# Substitutions in a nanobody designed against a Bacteroidota nucleotidyl transferase domain

The target was a polymerase nucleotidyl transferase domain-containing protein from Bacteroidota.

Target sequence: MAPKVLNKAELLYCLSQNGKTIRSFGIERMYVFGSFVGDSKIKTNSDVDFVLEFKAGQKSFDNIVDLGDFLEQLLGRKVELLTRESLKSDTGKHILASSEEVSI

Starting nanobody, numbered sequentially along the chain: QVQLVESGGGSVQAGGSLRLSCVASGDTSRIRIMGWFRQAPGKEREGVAALALLLGTTYYADSVKGRFTVSLDNAKNTVYLQMNSLKPEDTALYYCAAANFYTDEALLPSFMKYWGQGTQVTVSA

Predicted structure:
């Protein structure tokens, strides 16, 4: 059973220690949104929500799926993945405005 | 495991309308995009319209913009394709498909994990 990150500080530290692996899935920039970076309480079953920016030519089904599997294993939590370009709706723009870039 | 079942196909004359339905069943909790793809004889499968379920974003091929509308009935796990002003060029086997993550590449078949069996749409001149 993978250890579960409990808060923003643990999440950000864990991601920063794995930047090379995260970038190996074609990631140029990554952002967190939702309960881990907002004012909402983090629950035992809370997902970690990510917005992904890919390097040119590296946005692929396999990269997205494999990154998701890696992050779930690393963080001990389910993850939600959104591509940066998918955030064109009013809801999507709100998500992006409230997101925080992760040091990777 | 997810099952997708299409319905609503048929034959119409040019200028007519059809409404396709796609019901998702099984383990649907991780579906994020549902969309419509089509394949005419001798051609590659192409994306027609798709919807990002919780984001509300819709995607349309240029050839169908203004004529087709994709929509969702959350209560029934059903996605519809309203097809208006149909042309003979719209004749194809239409497939419902779904993806487990949000992507702006929602009209690319390679991003879809689950596929239905297809429903035939035939538009005569």
């Amino acid at each position: 059973m993978a250890p579960k990150v409990l808060n923003k500080a643990e999440l950000l530290y864990c991601l920063s220690q794995n930047g090379k692996t995260i970038r190996s899935f074609g990631i140029e920039r990554m952002y967190v949104f939702g309960s881990f970076v907002g004012d909402s309480k983090i629950k035992t079953n809370s997902d970690v929500d990510f917005v992904l920016e890919f390097k040119a030519g590296q946005k692929s089904f396999d990269n997205i799926v494999d990154l998701g599997d890696f992050l779930e294993q690393l963080l001990g939590r389910k993850v939600e993945l959104l591509t940066r370009e998918s955030l064109k709706s009013d809801t999507g723009k709100h998500i992006l405005a409230s997101s925080e870039e992760v040091s990777i | 495991q997810v099952q997708l079942v299409e319905s609503g196909g048929g034959s119409v004359q040019a200028g007519g309308s059809l409404r396709l339905s796609c019901v998702a069943s099984g383990d649907t909790s991780r579906i994020r995009i549902m969309g419509w793809f089509r394949q005419a004889p001798g051609k590659e499968r192409e994306g027609v319209a798709a919807l990002a379920l919780l984001l509300g974003t819709t995607y349309y091929a240029d050839s169908v913009k203004g004529r087709f509308t994709v929509s969702l009935d959350n209560a029934k796990n059903t996605v519809y394709l309203q097809m208006n002003s149909l042309k003979p060029e719209d004749t194809a086997l239409y497939y419902c498909a779904a993806a487990n993550f949000y992507t702006d590449e929602a009209l690319l078949p390679s991003f879809m994990k689950y596929w239905g069996q297809g429903t035939q749409v035939t538009v005569s001149a």

All structures and effects on binding were predicted by computer, not measured.

## CDR2 and the aromatic residues of CDR3

Design 1 introduced L55G+F101Y into the starting nanobody, which served as the baseline. In CDR2, L55 had rested against target L82 and L87 and formed a backbone hydrogen bond with target S89, while F101 in CDR3 had lain against target F61 and I64. The pair was predicted to destabilize the complex severely, leaving no reliable binding geometry. Glycine removes a nonpolar side chain and tyrosine brings a hydroxyl to a hydrophobic surface, so either could have been responsible.

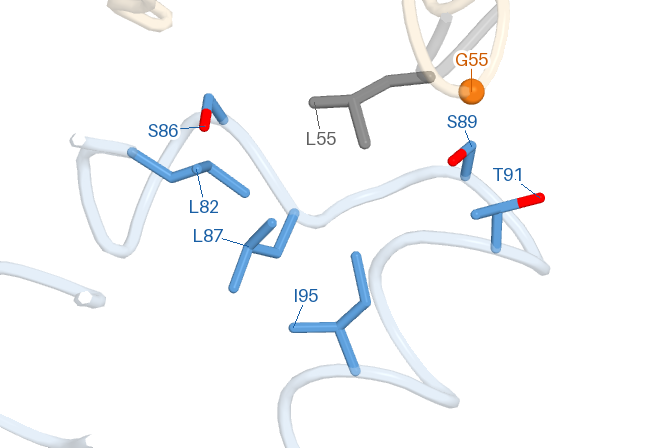
L55G overlaid on the baseline pose near target L82, L87 and S89, with the old side chain in gray, the new residue in orange and target residues in blue. In every panel, a dashed line is a polar contact in that particular model; the text counts only contacts that most of the models share.

Design 2 carried R30N+Y102S. R30 in CDR1 had formed a salt bridge with target E72, close to the like charge of target K78. Y102 in CDR3 had paired its backbone with target strand residues L81 and T83 and covered target L82. These substitutions were expected to hurt greatly, and the nanobody could not be placed with confidence. The lost charge, the lost ring or both may have mattered.

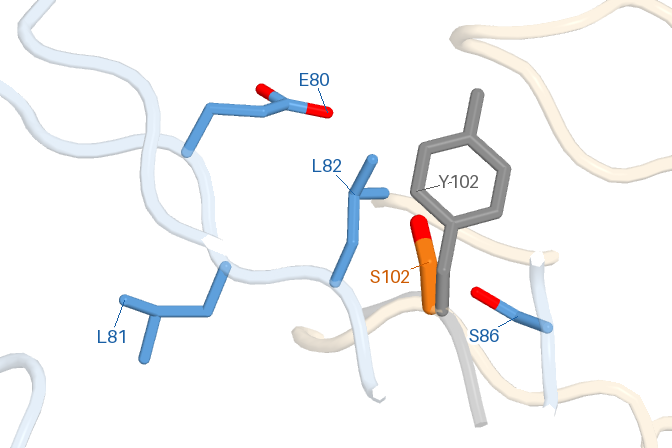
Y102S beside target E80, L81, L82 and S86.

Design 3 made the single substitution F101N, replacing the ring that met F61 and I64 on a target helix. Predicted binding diminished sharply, and no dependable pose emerged. A small polar amide is probably a poor substitute for a phenyl ring against these hydrophobic side chains.

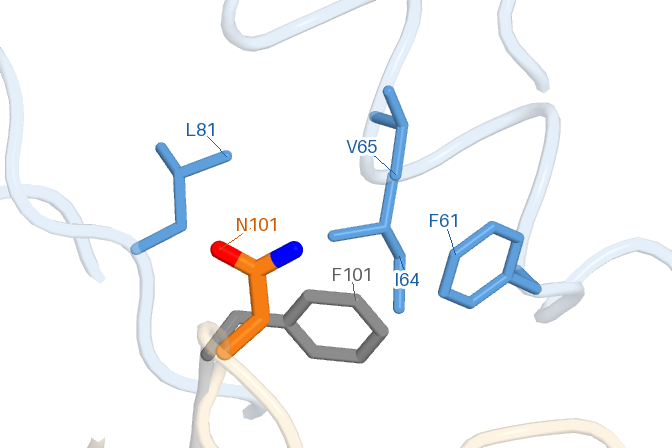
F101N overlaid on the baseline pose, with target F61, I64, V65 and L81.

## CDR1 and the flanks of the interface

In design 4, S110D altered a CDR3 serine that only grazed target F61. It was predicted to be damaging, though less so than the preceding designs, and its pose was uncertain. So faint a contact does not explain the result, although a carboxylate may be unwelcome beside a nonpolar patch.

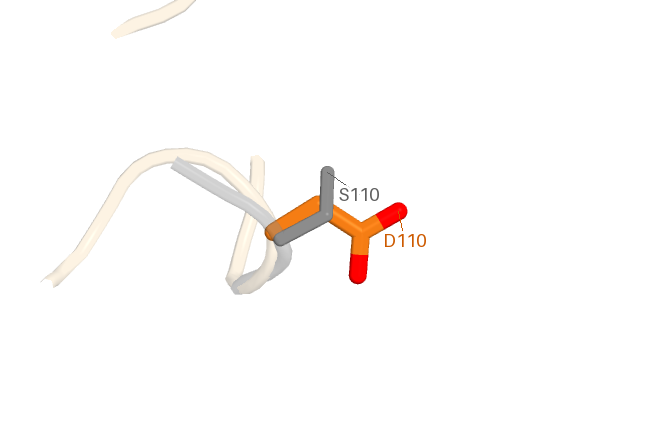
S110D, with no target residue near enough to be drawn.

Design 5 tested R30F, removing the arginine that paired with target E72. A large loss of binding was predicted, with no trustworthy arrangement of the two proteins. Phenylalanine would relieve any repulsion from target K78 but cannot form a salt bridge, suggesting that a long, charged side chain suited this site better.

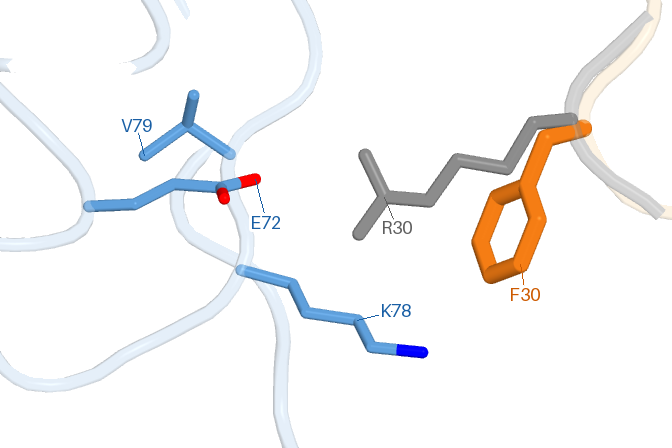
R30F overlaid on the baseline pose, with target E72, K78 and V79.

Design 6 combined L55I+Y102F, at two positions that both contacted target L82. The combination was predicted to destabilize the complex strongly, and the binding mode was unresolved. Isoleucine branches closer to the backbone than leucine, and phenylalanine lacks the tyrosine hydroxyl. Shape or polarity may therefore have mattered, but the two effects could not be separated.

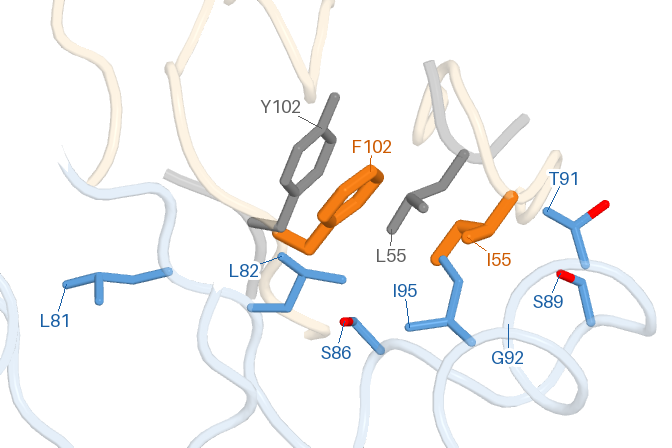
L55I+Y102F among target L81, L82, S86, S89 and I95.

Design 7 introduced L108Q at a CDR3 position with no persistent target contact. The substitution was predicted to boost binding substantially, and this design became the baseline. Q108 made no lasting contact either, but binder F101 now reached target L81 and binder K113 lay against target F61. The benefit was presumably indirect, with the polar glutamine perhaps favoring a loop conformation that fitted the target better.

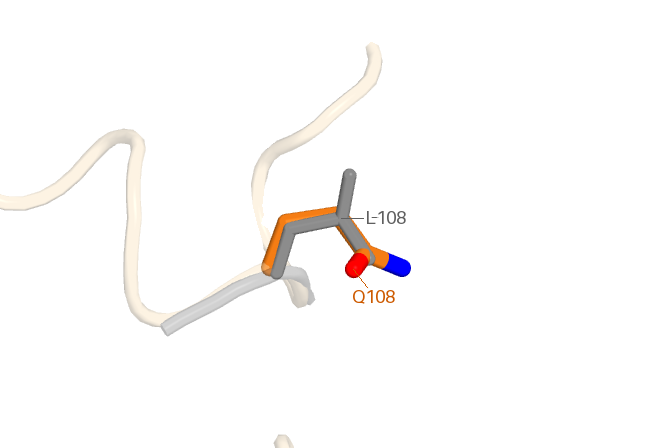
L108Q, with no target residue within drawing range.

Design 8 added F111S+K113W to the new baseline. F111 in CDR3 had spanned target K59, S60, F61 and I64, and K113 had adjoined target F61. The pair was expected to be highly damaging, and no credible pose was obtained. Serine would give up most of a broad contact surface, while tryptophan might crowd target F61, but neither was tested alone.

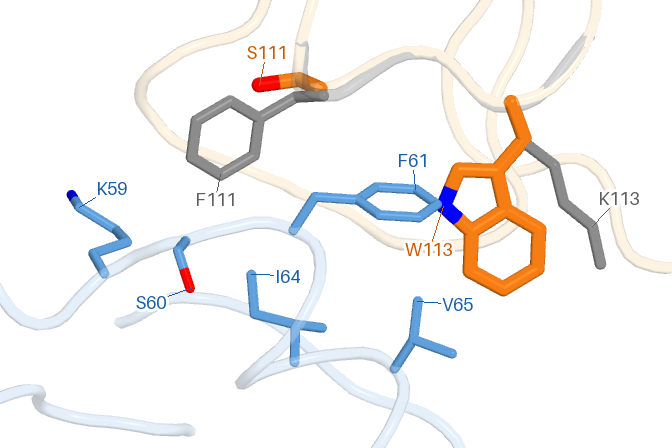
F111S+K113W overlaid on the baseline pose, with target K59, S60, F61, I64 and V65.

## Along the target strand

In design 9, R32E reversed the charge of a CDR1 arginine that had lain along target E80 and formed a salt bridge with it. This was predicted to diminish binding drastically, leaving the nanobody's position undefined. The likely cause was the exchange of an attractive pair for two neighboring negative charges.

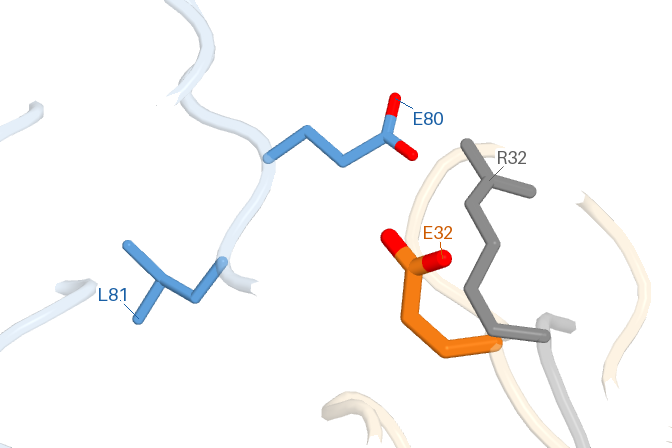
R32E next to target E80 and L81.

Design 10 carried T103S, at a CDR3 residue in only marginal contact with target K59, T83 and S86. The substitution was expected to hurt badly and gave no convincing pose. Those light contacts do not account for such a loss. Threonine's branched side chain may instead have steadied the backbone next to Y102, which paired with the target strand.

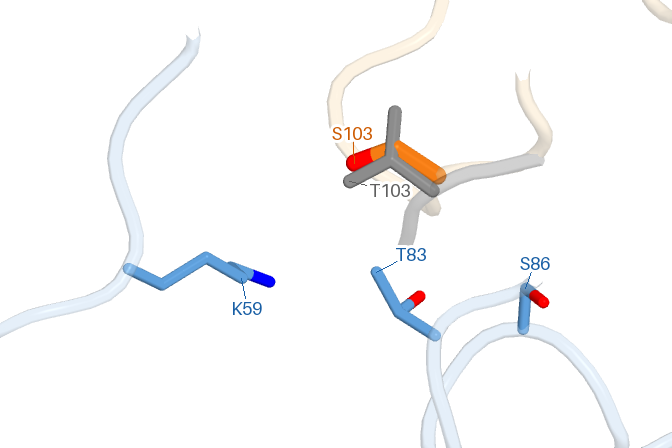
T103S near target K59, T83 and S86.

Design 11 examined Y102R, replacing the ring over target L82 at the point of backbone pairing with target L81 and T83. Strong destabilization was predicted, and the docking geometry was unreliable. Arginine could in principle keep the backbone hydrogen bonds, so the result suggested that the tyrosine side chain itself contributed, probably by covering the leucine.

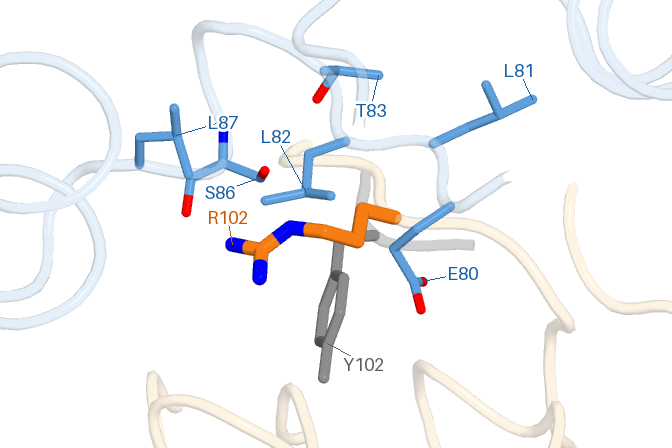
Y102R overlaid on the baseline pose, with target E80, L81, L82, T83, S86 and L87.

Design 12 returned with T103A to the threonine that skimmed target K59, T83 and S86. It too was predicted to be very damaging, with no settled pose. Serine had kept the hydroxyl and alanine had not, but both lacked the branch, consistent with a need for that shape.

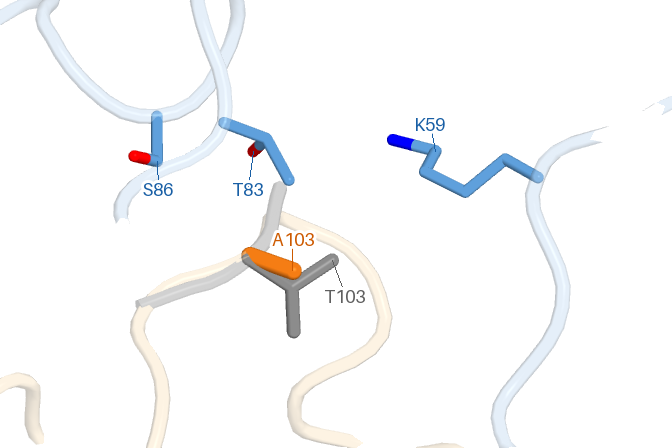
T103A near target K59, T83 and S86.

In design 13, F101R replaced the phenylalanine that by then contacted target F61, I64 and L81. Binding was predicted to fall steeply, and the complex could not be modelled reliably. Like asparagine, arginine would put a polar group against a hydrophobic patch, here with the probable added cost of burying a charge.

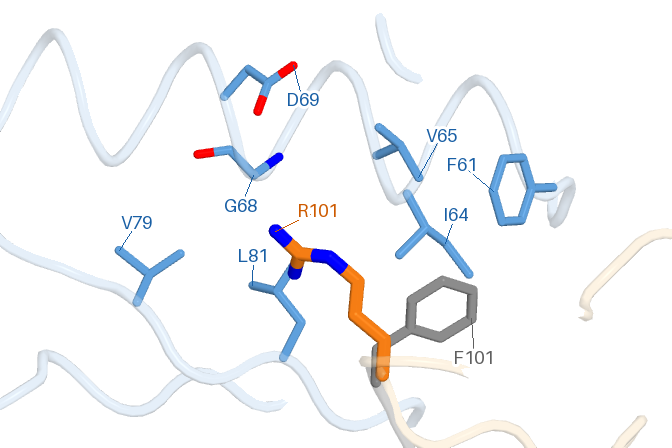
F101R overlaid on the baseline pose, with target F61, I64, V65, D69 and L81.

Design 14 tested D104H in CDR3. D104 had formed a salt bridge with target K59 and hydrogen bonds with target T83, while lying against the similarly charged target E85. The substitution was predicted to destabilize the complex greatly, and the pose was indeterminate. Losing the carboxylate's polar contacts, or accommodating a bulkier ring, apparently outweighed any relief from repulsion.

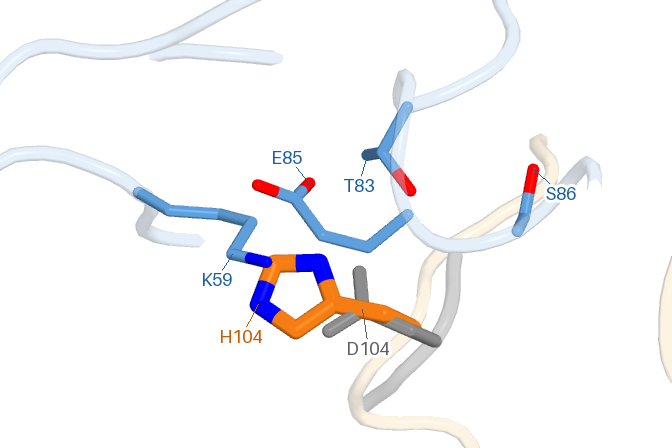
D104H overlaid on the baseline pose, with target K59, T83, E85 and S86.

## CDR3 around target K59 and F61

Design 15 combined T103V+K113R. T103 had lightly brushed target K59, T83 and S86, and K113 had rested on target F61. The pair was predicted to be advantageous, and both substitutions entered the baseline.

V103 kept the light contacts and also grazed target I64, while R113 stayed against target F61. Binder Y102 gained a backbone hydrogen bond to target T83, and binder D104 switched its salt bridge from target K59 to K88. Binder F101 lost contact with target L81, and binder R30 lost a salt bridge that it had by then formed with target D47. Valine retains threonine's branching, in keeping with the serine and alanine results, and arginine offers a flat group to an aromatic ring. Neither substitution could be credited individually.

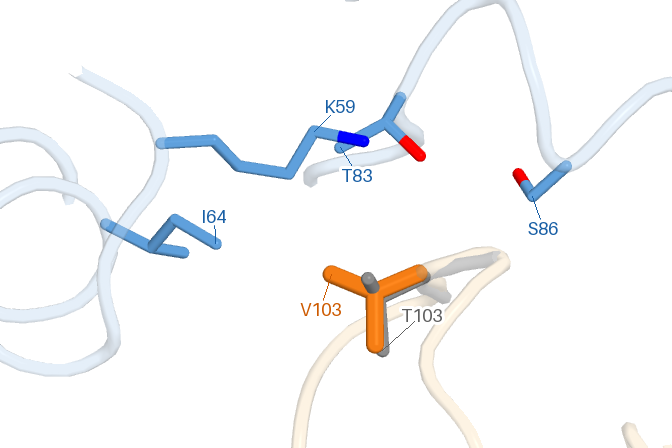
T103V with target K59, I64, T83 and S86.

Design 16 introduced A99V at a CDR3 alanine that had no consistent contact with the target. It was expected to help, and it was carried into the baseline. V99 just reached target F61. Binder F101 regained target L81, while binder R30 recovered its salt bridge with target D47 and lay against target K78. The larger side chain may have filled space at the base of the loop and helped position its neighbors.

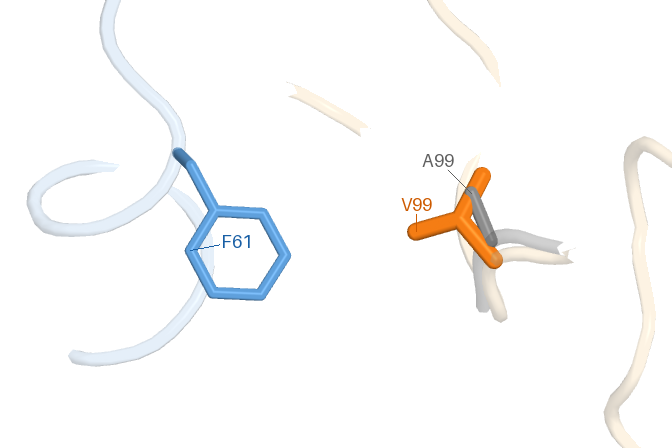
A99V beside target F61.

Design 17 carried E105D+F111W, both in CDR3. E105 had lain against target K59 and formed a salt bridge with it, and F111 had covered target K59, S60, F61 and I64. The combination was predicted to diminish binding greatly and was not retained.

D105 kept the salt bridge but lost the packing, and sat near the negative charge of target E85. W111 met the same residues as F111. Binder F101 lost target L81, although binder R30, L55 and V103 gained contacts with target E72, L82 and T83, respectively. Repulsion at the shorter acid or a poorer fit of the larger ring could each explain the loss.

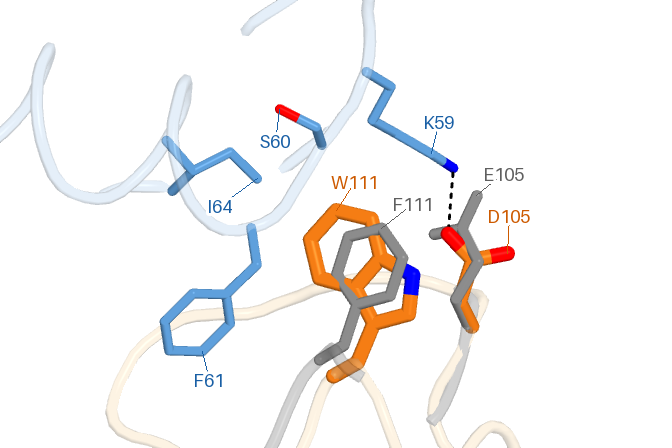
E105D+F111W with target K59, S60, F61 and I64.

## The interface as a whole

The best nanobody was design 16, carrying A99V+T103V+L108Q+K113R. It had a confidently modelled interface and was predicted to bind far better than the starting sequence.

Final sequence: QVQLVESGGGSVQAGGSLRLSCVASGDTSRIRIMGWFRQAPGKEREGVAALALLLGTTYYADSVKGRFTVSLDNAKNTVYLQMNSLKPEDTALYYCAAVNFYVDEALQPSFMRYWGQGTQVTVSA

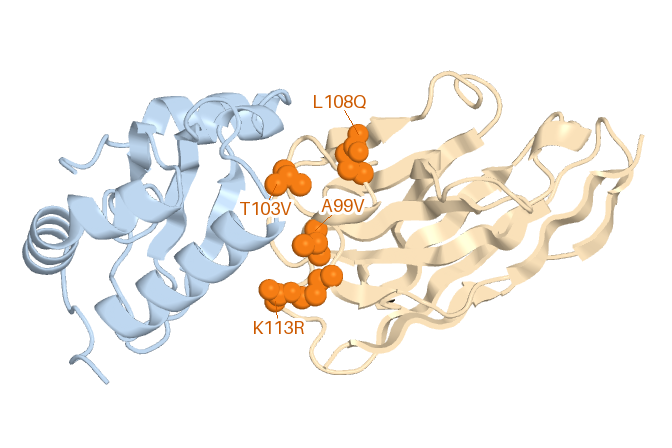
The whole final complex, with the target in pale blue, the nanobody in pale orange and side chains that differ from the start as orange spheres.

The predictions favored a CDR3 that covered the target's hydrophobic patch and paired with the adjacent strand. Binder F101 supplied a nonpolar ring for target F61, I64 and L81, and binder Y102 covered target L82 while hydrogen bonding through its backbone to target L81 and T83. Binder F111 spanned target K59, S60, F61 and I64, R113 lay against target F61 and V65, and L55 met target L87 and S89. The preferences at these last three positions rested only on paired substitutions.

Around this core, the predictions favored complementary charges: binder R30 and R32 for target D47 and E80, and binder D104 and E105 for target K88 and K59. Positions with little direct contact also mattered, with valine preferred at binder position 99, a branched threonine or valine at 103 and glutamine at 108.

The substitutions to avoid, according to the predictions, were asparagine or arginine at binder position 101, arginine at 102, serine or alanine at 103, aspartate at 110, and those that removed or reversed the charge at 30, 32 or 104.